Side-chain swaps in a minibinder against a Paraburkholderia phasin domain-containing protein

The target is a phasin domain-containing protein from Paraburkholderia.

Target sequence: MSTLIPQRLVDAQNTGIQQLFAFSSTAFDGLEKLTQLNLQVVKATLAENEALMAKALSAKPEELIALSTSLVKPTAEKLTAYSRHVYEIMSGVQSALTATAPSQYQQHARDAQGFVESLTKSASLGTNIVEAE

Starting binder: MIAQIILEISIALLNAFLGFIEDNIEFQEDMLEILAEIEEEEDSEEVRERFEEFVEETEELKEAFNKMKSLNEQFEEIAIEFLEEEEEED

Here is the predicted structure of the unmutated complex.
Amino acid sequence: MSTLIPQRLVDAQNTGIQQLFAFSSTAFDGLEKLTQLNLQVVKATLAENEALMAKALSAKPEELIALSTSLVKPTAEKLTAYSRHVYEIMSGVQSALTATAPSQYQQHARDAQGFVESLTKSASLGTNIVEAE
Amino acid sequence: MIAQIILEISIALLNAFLGFIEDNIEFQEDMLEILAEIEEEEDSEEVRERFEEFVEETEELKEAFNKMKSLNEQFEEIAIEFLEEEEEED
Repeated sequence: MSTLIPQRLVDAQNTGIQQLFAFSSTAFDGLEKLTQLNLQVVKATLAENEALMAKALSAKPEELIALSTSLVKPTAEKLTAYSRHVYEIMSGVQSALTATAPSQYQQHARDAQGFVESLTKSASLGTNIVEAE
Repeated sequence: MIAQIILEISIALLNAFLGFIEDNIEFQEDMLEILAEIEEEEDSEEVRERFEEFVEETEELKEAFNKMKSLNEQFEEIAIEFLEEEEEED
């Protein structure tokens, strides 16, 4: 019964299972790194925005201008650094996602590639603002 | 005029930063849907525990992001009101 199955078919089935595990493992690793980065960035920015709002609510007009002025360069630097970190994470796994994606998930691998490509626009925006200062 | 430009730049930059983070979170959610399908197929307790922890972290992220977005919108409103008042004083 099971001994009548050619070894070539058993090997092909195992290869398909290994491809799914490789794809899922790669996706989990990339998403865990991205989630930790996003949590760090969002929580830090939330704390900064709470402090900003406290200052803005009591600010005189000239203080609001100074507060906004002080935000431009640090925010541009954060956008650039965040975009670079996301790019590093996703570019590190992009080729593996594409190579390991089973056929039913290939569009999602292409979506990840498109997302990686869009990251250069955000990094350029932040860099341009910092240099235009 | 310079104050107006600075306020407009700061608002646009904050919105660009938040928009990019939001796009990343949406991408993360799309991948979560894919991983939910894979988790069912693999039927592994280790994969399931990893997936469930990831769902919890994603919800925590979305909650914090929504708070951050709300505060930024309030700051934007304050800045817009200031710009309107400054125009009247000119």

Every structure and outcome here is a computed prediction, and none has been tested at the bench.

The first variant combines N24W, E60V, L71F and F82I. In the starting binder, Asn24 touches target Tyr82, Val86 and Phe115, and Glu60 forms a salt bridge with target Lys43. Binder Leu71 meets target Asn49, Glu50 and Met53, while binder Phe82 covers target Pro61, Leu64 and Ile65. The variant scores far below the start, which remains the current lead. The tryptophan leaves target Tyr82 and Val86 for Leu34, the salt bridge disappears, and the isoleucine misses target Ile65. Any of these losses could contribute.

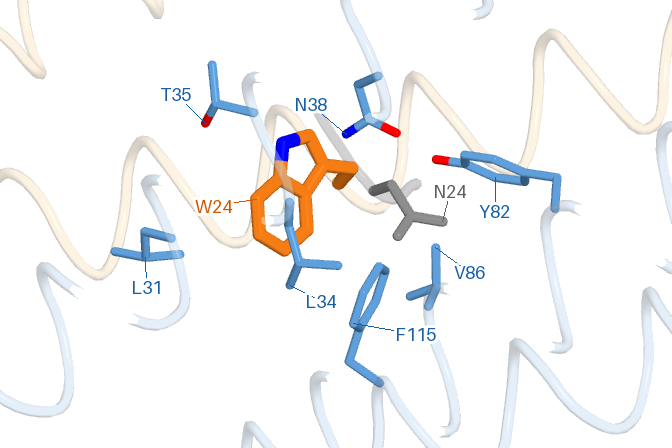
N24W near target Leu34, Tyr82 and Phe115, with the old side chain in gray, the new one in orange and target residues in blue. The close-ups each come from a single predicted structure, whose polar contacts are dashed; the text follows the consensus of the predictions, so the two can differ.

F75Y adds a hydroxyl to binder Phe75, which rests against target Leu52, Ala56 and Leu71. Predicted binding is essentially unchanged, and the swap is not kept. The tyrosine retains target Leu52 and exchanges the other contacts for a hydrogen bond to Ser68, perhaps an even trade.

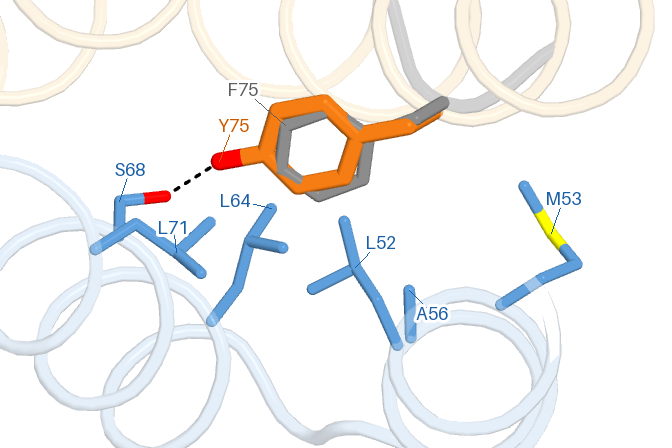
F75Y among target Leu52, Ala56, Ser68 and Leu71.

Next come I9N, L13F, N24E and F51V. Binder Ile9 and Leu13 share target Val72, Asn24 lies against target Tyr82, Val86 and Phe115, and Phe51 meets target Phe28. The modelled interface deteriorates sharply. Positions 9 and 13 both let go of target Val72, and the glutamate hydrogen-bonds to target His108 but loses Val86 and Phe115. Poorer coverage of these nonpolar residues is a plausible cause.

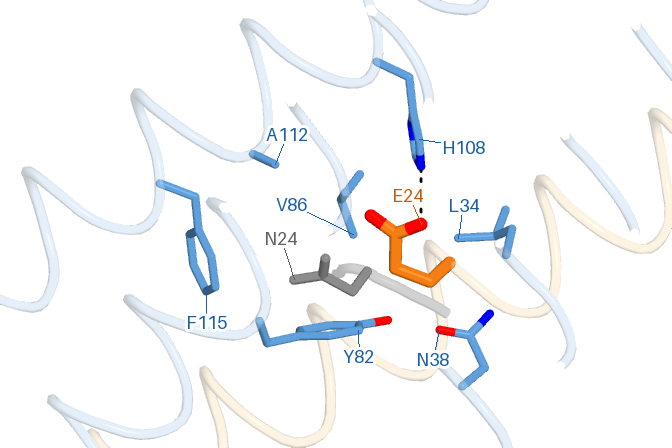
N24E with target Tyr82, Val86, His108 and Phe115.

I38L alters a residue late in the binder's first helix, where Ile38 touches target Leu20, Phe23, Ser24 and Tyr105. Predicted binding is improved, and this variant becomes the current lead. The leucine trades target Leu20 for Phe28. Binder Phe27 and Leu35 also gain target Leu34 and Ala27 respectively, and binder Glu41 hydrogen-bonds to target Tyr105. Leucine is the same size as isoleucine but branches farther from the backbone, which may let this stretch settle more closely.

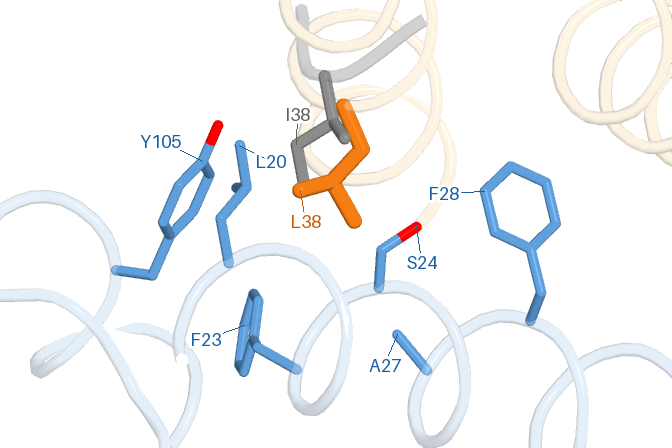
I38L beside target Leu20, Phe23, Ser24, Phe28 and Tyr105.

I21L, F27L, L38F and E60D are made on that lead. Binder Ile21 touches target Tyr82, Phe27 sits among target Leu34, Met90, Ala112 and Phe115, Leu38 reaches target Phe28 and Tyr105, and Glu60 pairs with target Lys43. This combination scores below the current lead. Binder Leu21 adds target Val42, but Leu27 loses target Ala112, and Phe38 gives up target Phe28 and Tyr105 for Leu20. The aspartate has no lasting contact, probably because it is too short for the salt bridge.

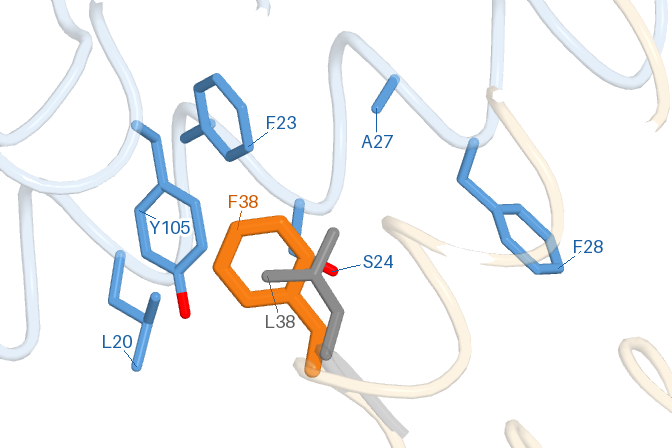
L38F with target Leu20, Phe23, Ser24, Phe28 and Tyr105.

Another variant joins I21L to R50K, K67L and L71M. Binder Ile21 meets target Tyr82, Arg50 forms salt bridges with target Asp29 and Glu32, Lys67 lies along target Leu46, and Leu71 touches target Asn49, Glu50 and Met53. Predicted binding is reduced. The new lysine pairs only with target Glu32, and the methionine moves from target Met53 to Leu46. Arginine's broad charged group may span the acidic pair better, though that swap is not tested alone.

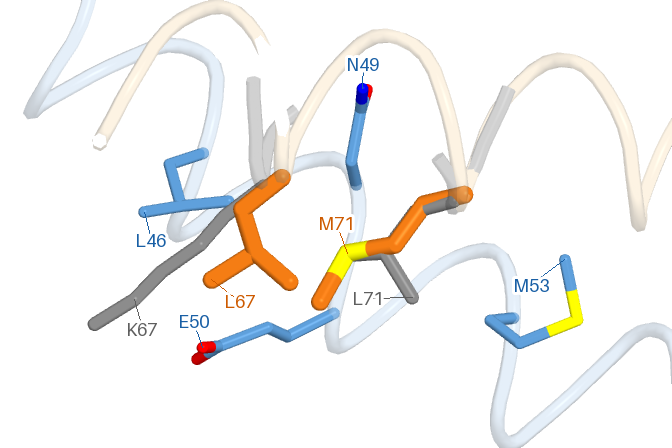
L71M and K67L alongside target Leu46, Asn49, Glu50 and Met53.

V47F enlarges binder Val47, which touches target Phe28 from early in the second helix. The result scores below the current lead. The ring keeps that contact and adds target Ser24, but the hydrogen bonds from binder Asn24 to target Tyr82 and from binder Glu41 to target Tyr105 vanish. The extra bulk may nudge the first helix out of its preferred fit.

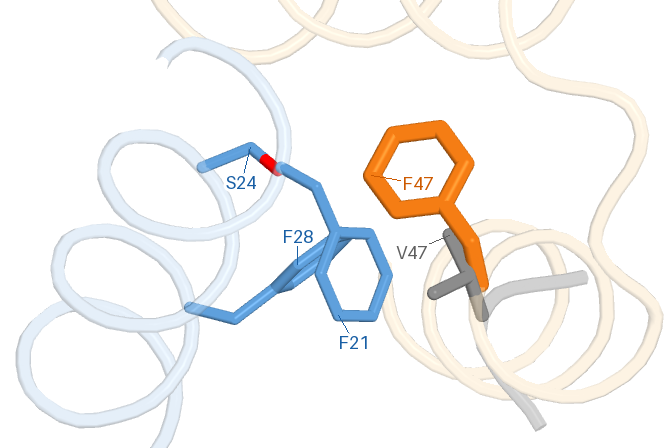
V47F near target Phe21, Ser24 and Phe28.

N24G removes the side chain of binder Asn24, which in the current lead hydrogen-bonds to target Tyr82 and touches Val86 and Phe115. The modelled interface deteriorates. Glycine only grazes its surroundings, and the contacts that binder Phe27, Leu35 and Glu41 gained with I38L are lost. The missing side-chain interactions and glycine's low helix propensity are both likely factors.

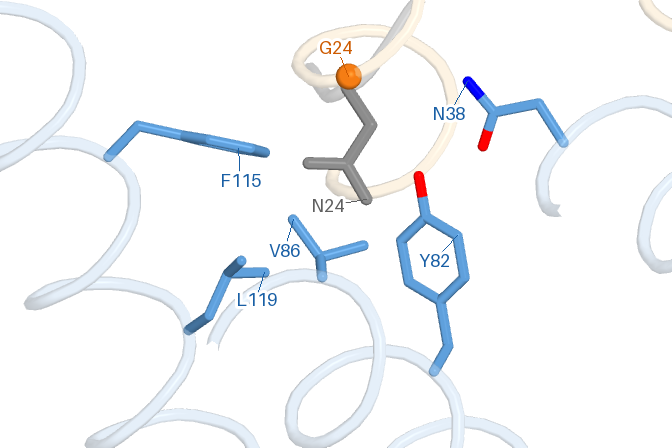
N24G with target Asn38, Tyr82, Val86 and Phe115.

I6K, F20L, F27Y and E57I follow. Binder Ile6 touches target Thr69, Phe20 spans target Leu79, Tyr82, Ser83, Leu119 and Ser122, Phe27 occupies the patch around target Met90 and Phe115, and Glu57 hydrogen-bonds to target Gln36. Together the swaps reduce predicted binding. The leucine gains target Phe115 but drops Leu79 and Ser122, the tyrosine loses target Phe115, and the isoleucine meets target Thr35 with no hydrogen bond. The cost may be spread over several sites.

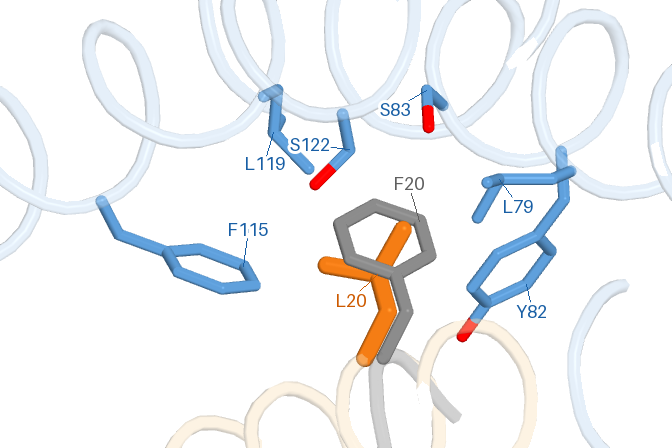
F20L among target Leu79, Tyr82, Ser83, Phe115 and Leu119.

The next set is A3F, L14E, Q28M and E60L. Binder Ala3 meets target Ile65, Leu14 brushes target Thr75, Gln28 hydrogen-bonds to target Thr35 and Asn38, and Glu60 pairs with target Lys43. Predicted binding is greatly reduced. The methionine touches target Leu34 and Thr35 without those hydrogen bonds, and binder Leu60 finds no stable partner. Lost polar pairings probably matter, as may the new charge at position 14, which makes only glancing contacts.

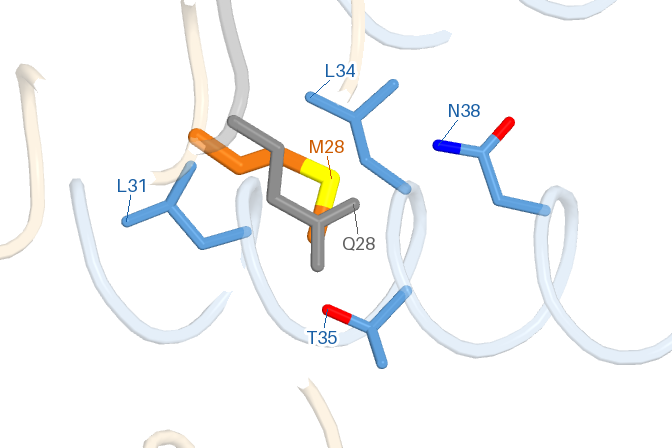
Q28M beside target Leu31, Leu34, Thr35 and Asn38.

I34V, L35F, R50Y and F51M cluster toward one end of the binder. Its Ile34 touches target Phe23 and His108, while its Leu35, Arg50 and Phe51 surround target Phe28. The variant scores below the current lead. The valine adds target Tyr105, but the phenylalanine loses target Ala27 and Leu31, the tyrosine cannot replace arginine's salt bridges, and the methionine disengages. The original mix of shape and charge seems to suit this patch better.

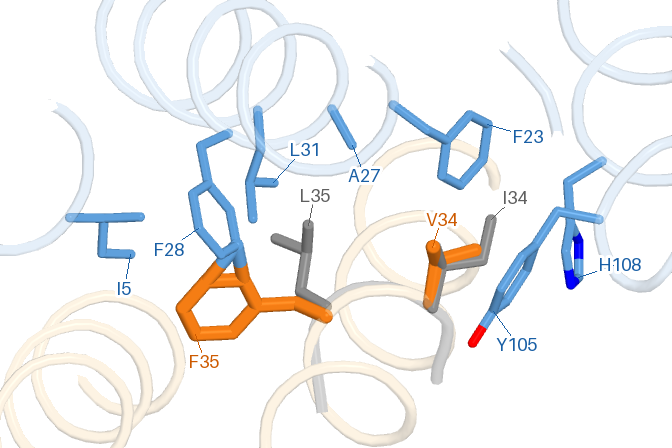
L35F and I34V with target Phe23, Phe28, Leu31, Tyr105 and His108.

F17Y, F20R, F54L and M68L involve both helices. Binder Phe17 and Phe20 share target Leu79 and Tyr82, Phe54 touches target Leu31, and Met68 meets target Val42, Thr45 and Leu46. The modelled interface improves, and all four swaps join I38L in the current lead. Binder Leu54 now reaches target Phe28, Leu31, Glu32 and Thr35, and binder Gln28 and Leu32 also close in on target Leu31. Binder Leu68 trades target Val42 for Asn49, Tyr17 loses target Thr45, and Arg20 retains only target Leu79 and Tyr82. A closer fit around target Leu31 could explain the gain, but no single swap can be credited.

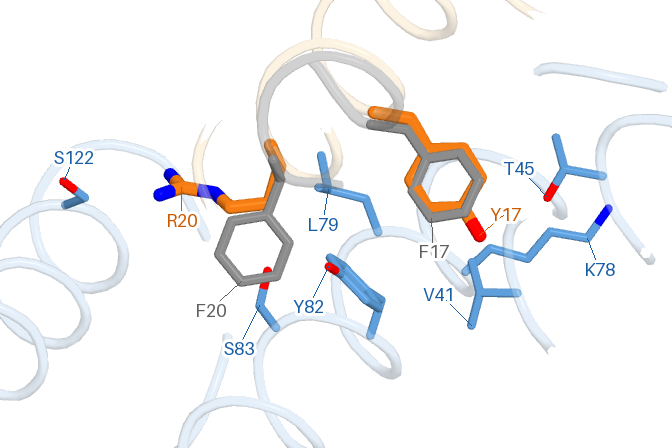
F17Y and F20R near target Thr45, Lys78, Leu79 and Tyr82.

I25R, F27V, E37I and L61F are then tried together. Binder Ile25 grazes target Asn38, Phe27 contacts target Leu34, Met90, Ala112 and Phe115, Glu37 touches target Tyr105, and Leu61 sits against target Asn38, Leu39 and Val42. This variant scores far below the current lead. It cannot be placed reliably on the target, so its contacts are unknown. A gap at position 27 and crowding at 61 are possible causes.

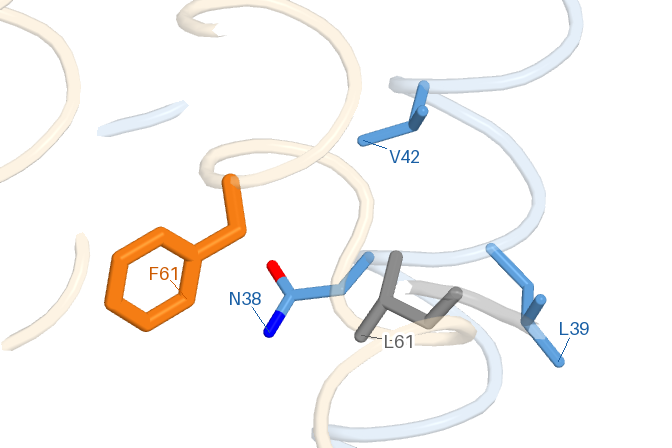
L61F, with the variant overlaid on the earlier design's pose, beside target Asn38, Leu39 and Val42.

E57Q, L61K, L68A and L71M all lie on the binder's second helix. Its Glu57 hydrogen-bonds to target Gln36, and its three leucines follow the target helix from Asn38 to Met53. Predicted binding is much reduced. Again the placement is too uncertain for contacts to be read. Putting a charge beside target Leu39 and Val42 while shrinking binder Leu68 may break up the nonpolar face.

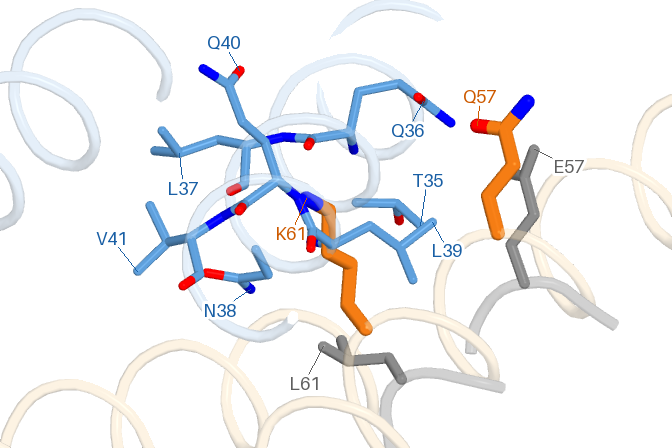
L61K and E57Q, superposed on the earlier design's pose, near target Gln36, Asn38 and Leu39.

Another combination is I6V, L54E, L61E and L71I. Binder Ile6 touches target Ser68 and Thr69, Leu54 meets target Phe28 and Leu31, Leu61 covers target Leu39 and Val42, and Leu71 reaches target Met53. The modelled interface deteriorates severely. The binder shifts, bringing its Val6 to target Tyr82, Glu54 to target Ile17 and Glu61 into a hydrogen bond with target Ser24. The cost of burying two carboxylates probably disfavors the earlier arrangement.

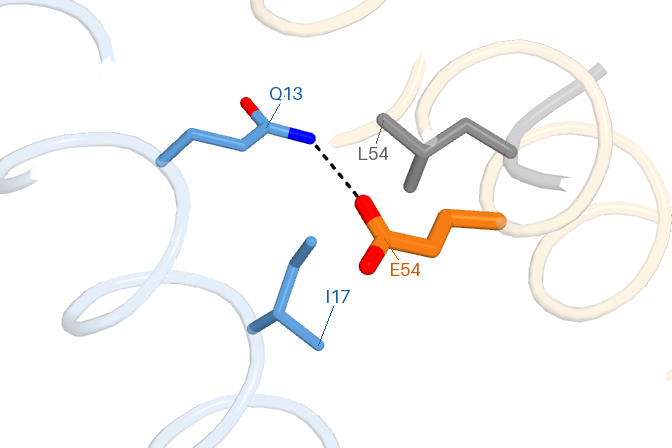
L54E near target Gln13 and Ile17, with the old binder overlaid on the variant's pose.

D23E lengthens binder Asp23, a first-helix residue with no persistent target contact. It scores about level with the current lead and is not carried forward. The glutamate has the same charge and likewise finds no partner, which likely explains the indifference.

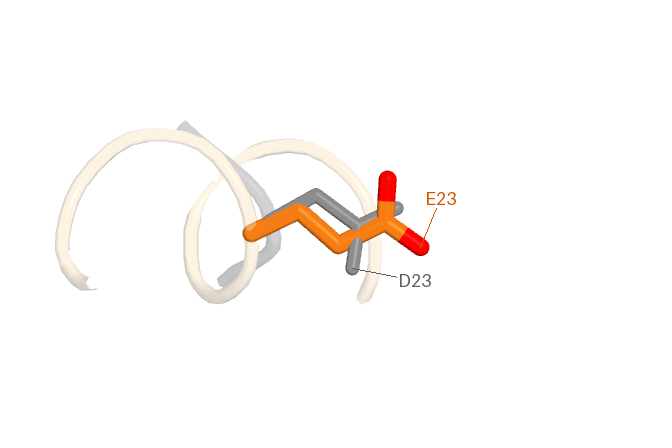
D23E, with no target residue near enough to be drawn.

L71V shortens binder Leu71, which lies against target Asn49, Glu50 and Met53. Predicted binding is about unchanged, so leucine stays. Valine keeps the same partners, suggesting that a smaller aliphatic group is enough here.

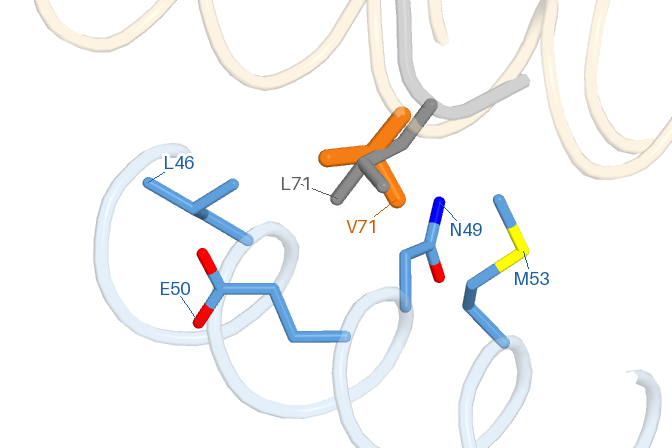
L71V alongside target Leu46, Asn49, Glu50 and Met53.

The best design overall carries F17Y, F20R, I38L, F54L and M68L. It scores far above the start, and its interface is predicted with confidence.

Final binder: MIAQIILEISIALLNAYLGRIEDNIEFQEDMLEILAELEEEEDSEEVRERFEELVEETEELKEAFNKLKSLNEQFEEIAIEFLEEEEEED

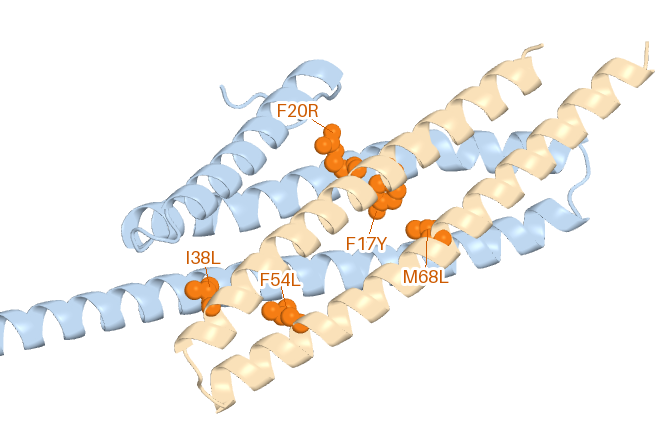
The whole final complex, with the target in pale blue, the binder in pale orange and side chains that differ from the start as orange spheres.

For this target, the predictions favor two helices presenting a long, mostly nonpolar face. Binder Leu35, Leu38, Val47, Phe51 and Leu54 cover the region around target Phe23, Phe28 and Leu31, where shape seems to count for more than bulk. Leucine at 38 is the only gain shown by a single swap, while phenylalanine at 47 reduces predicted binding on its own. Grouped swaps suggest keeping binder Phe27 against target Met90 and Phe115, and leucines at 54, 61 and 68 along the target helix. Binder Tyr17 and Arg20 sit against target Leu79 and Tyr82, though their separate worth is unknown.

The predictions also favor specific polar partners: binder Asn24 with target Tyr82, Gln28 with target Thr35 and Asn38, Arg50 with target Asp29 and Glu32, Glu57 with target Gln36, and Glu60 with target Lys43. Of these, only Asn24 is tested alone. They disfavor glycine at 24, variants that strip out these pairings, and variants that put charge at 54 or 61. Glutamate at binder position 23, valine at 71 and tyrosine at 75 are tolerated without a predicted gain.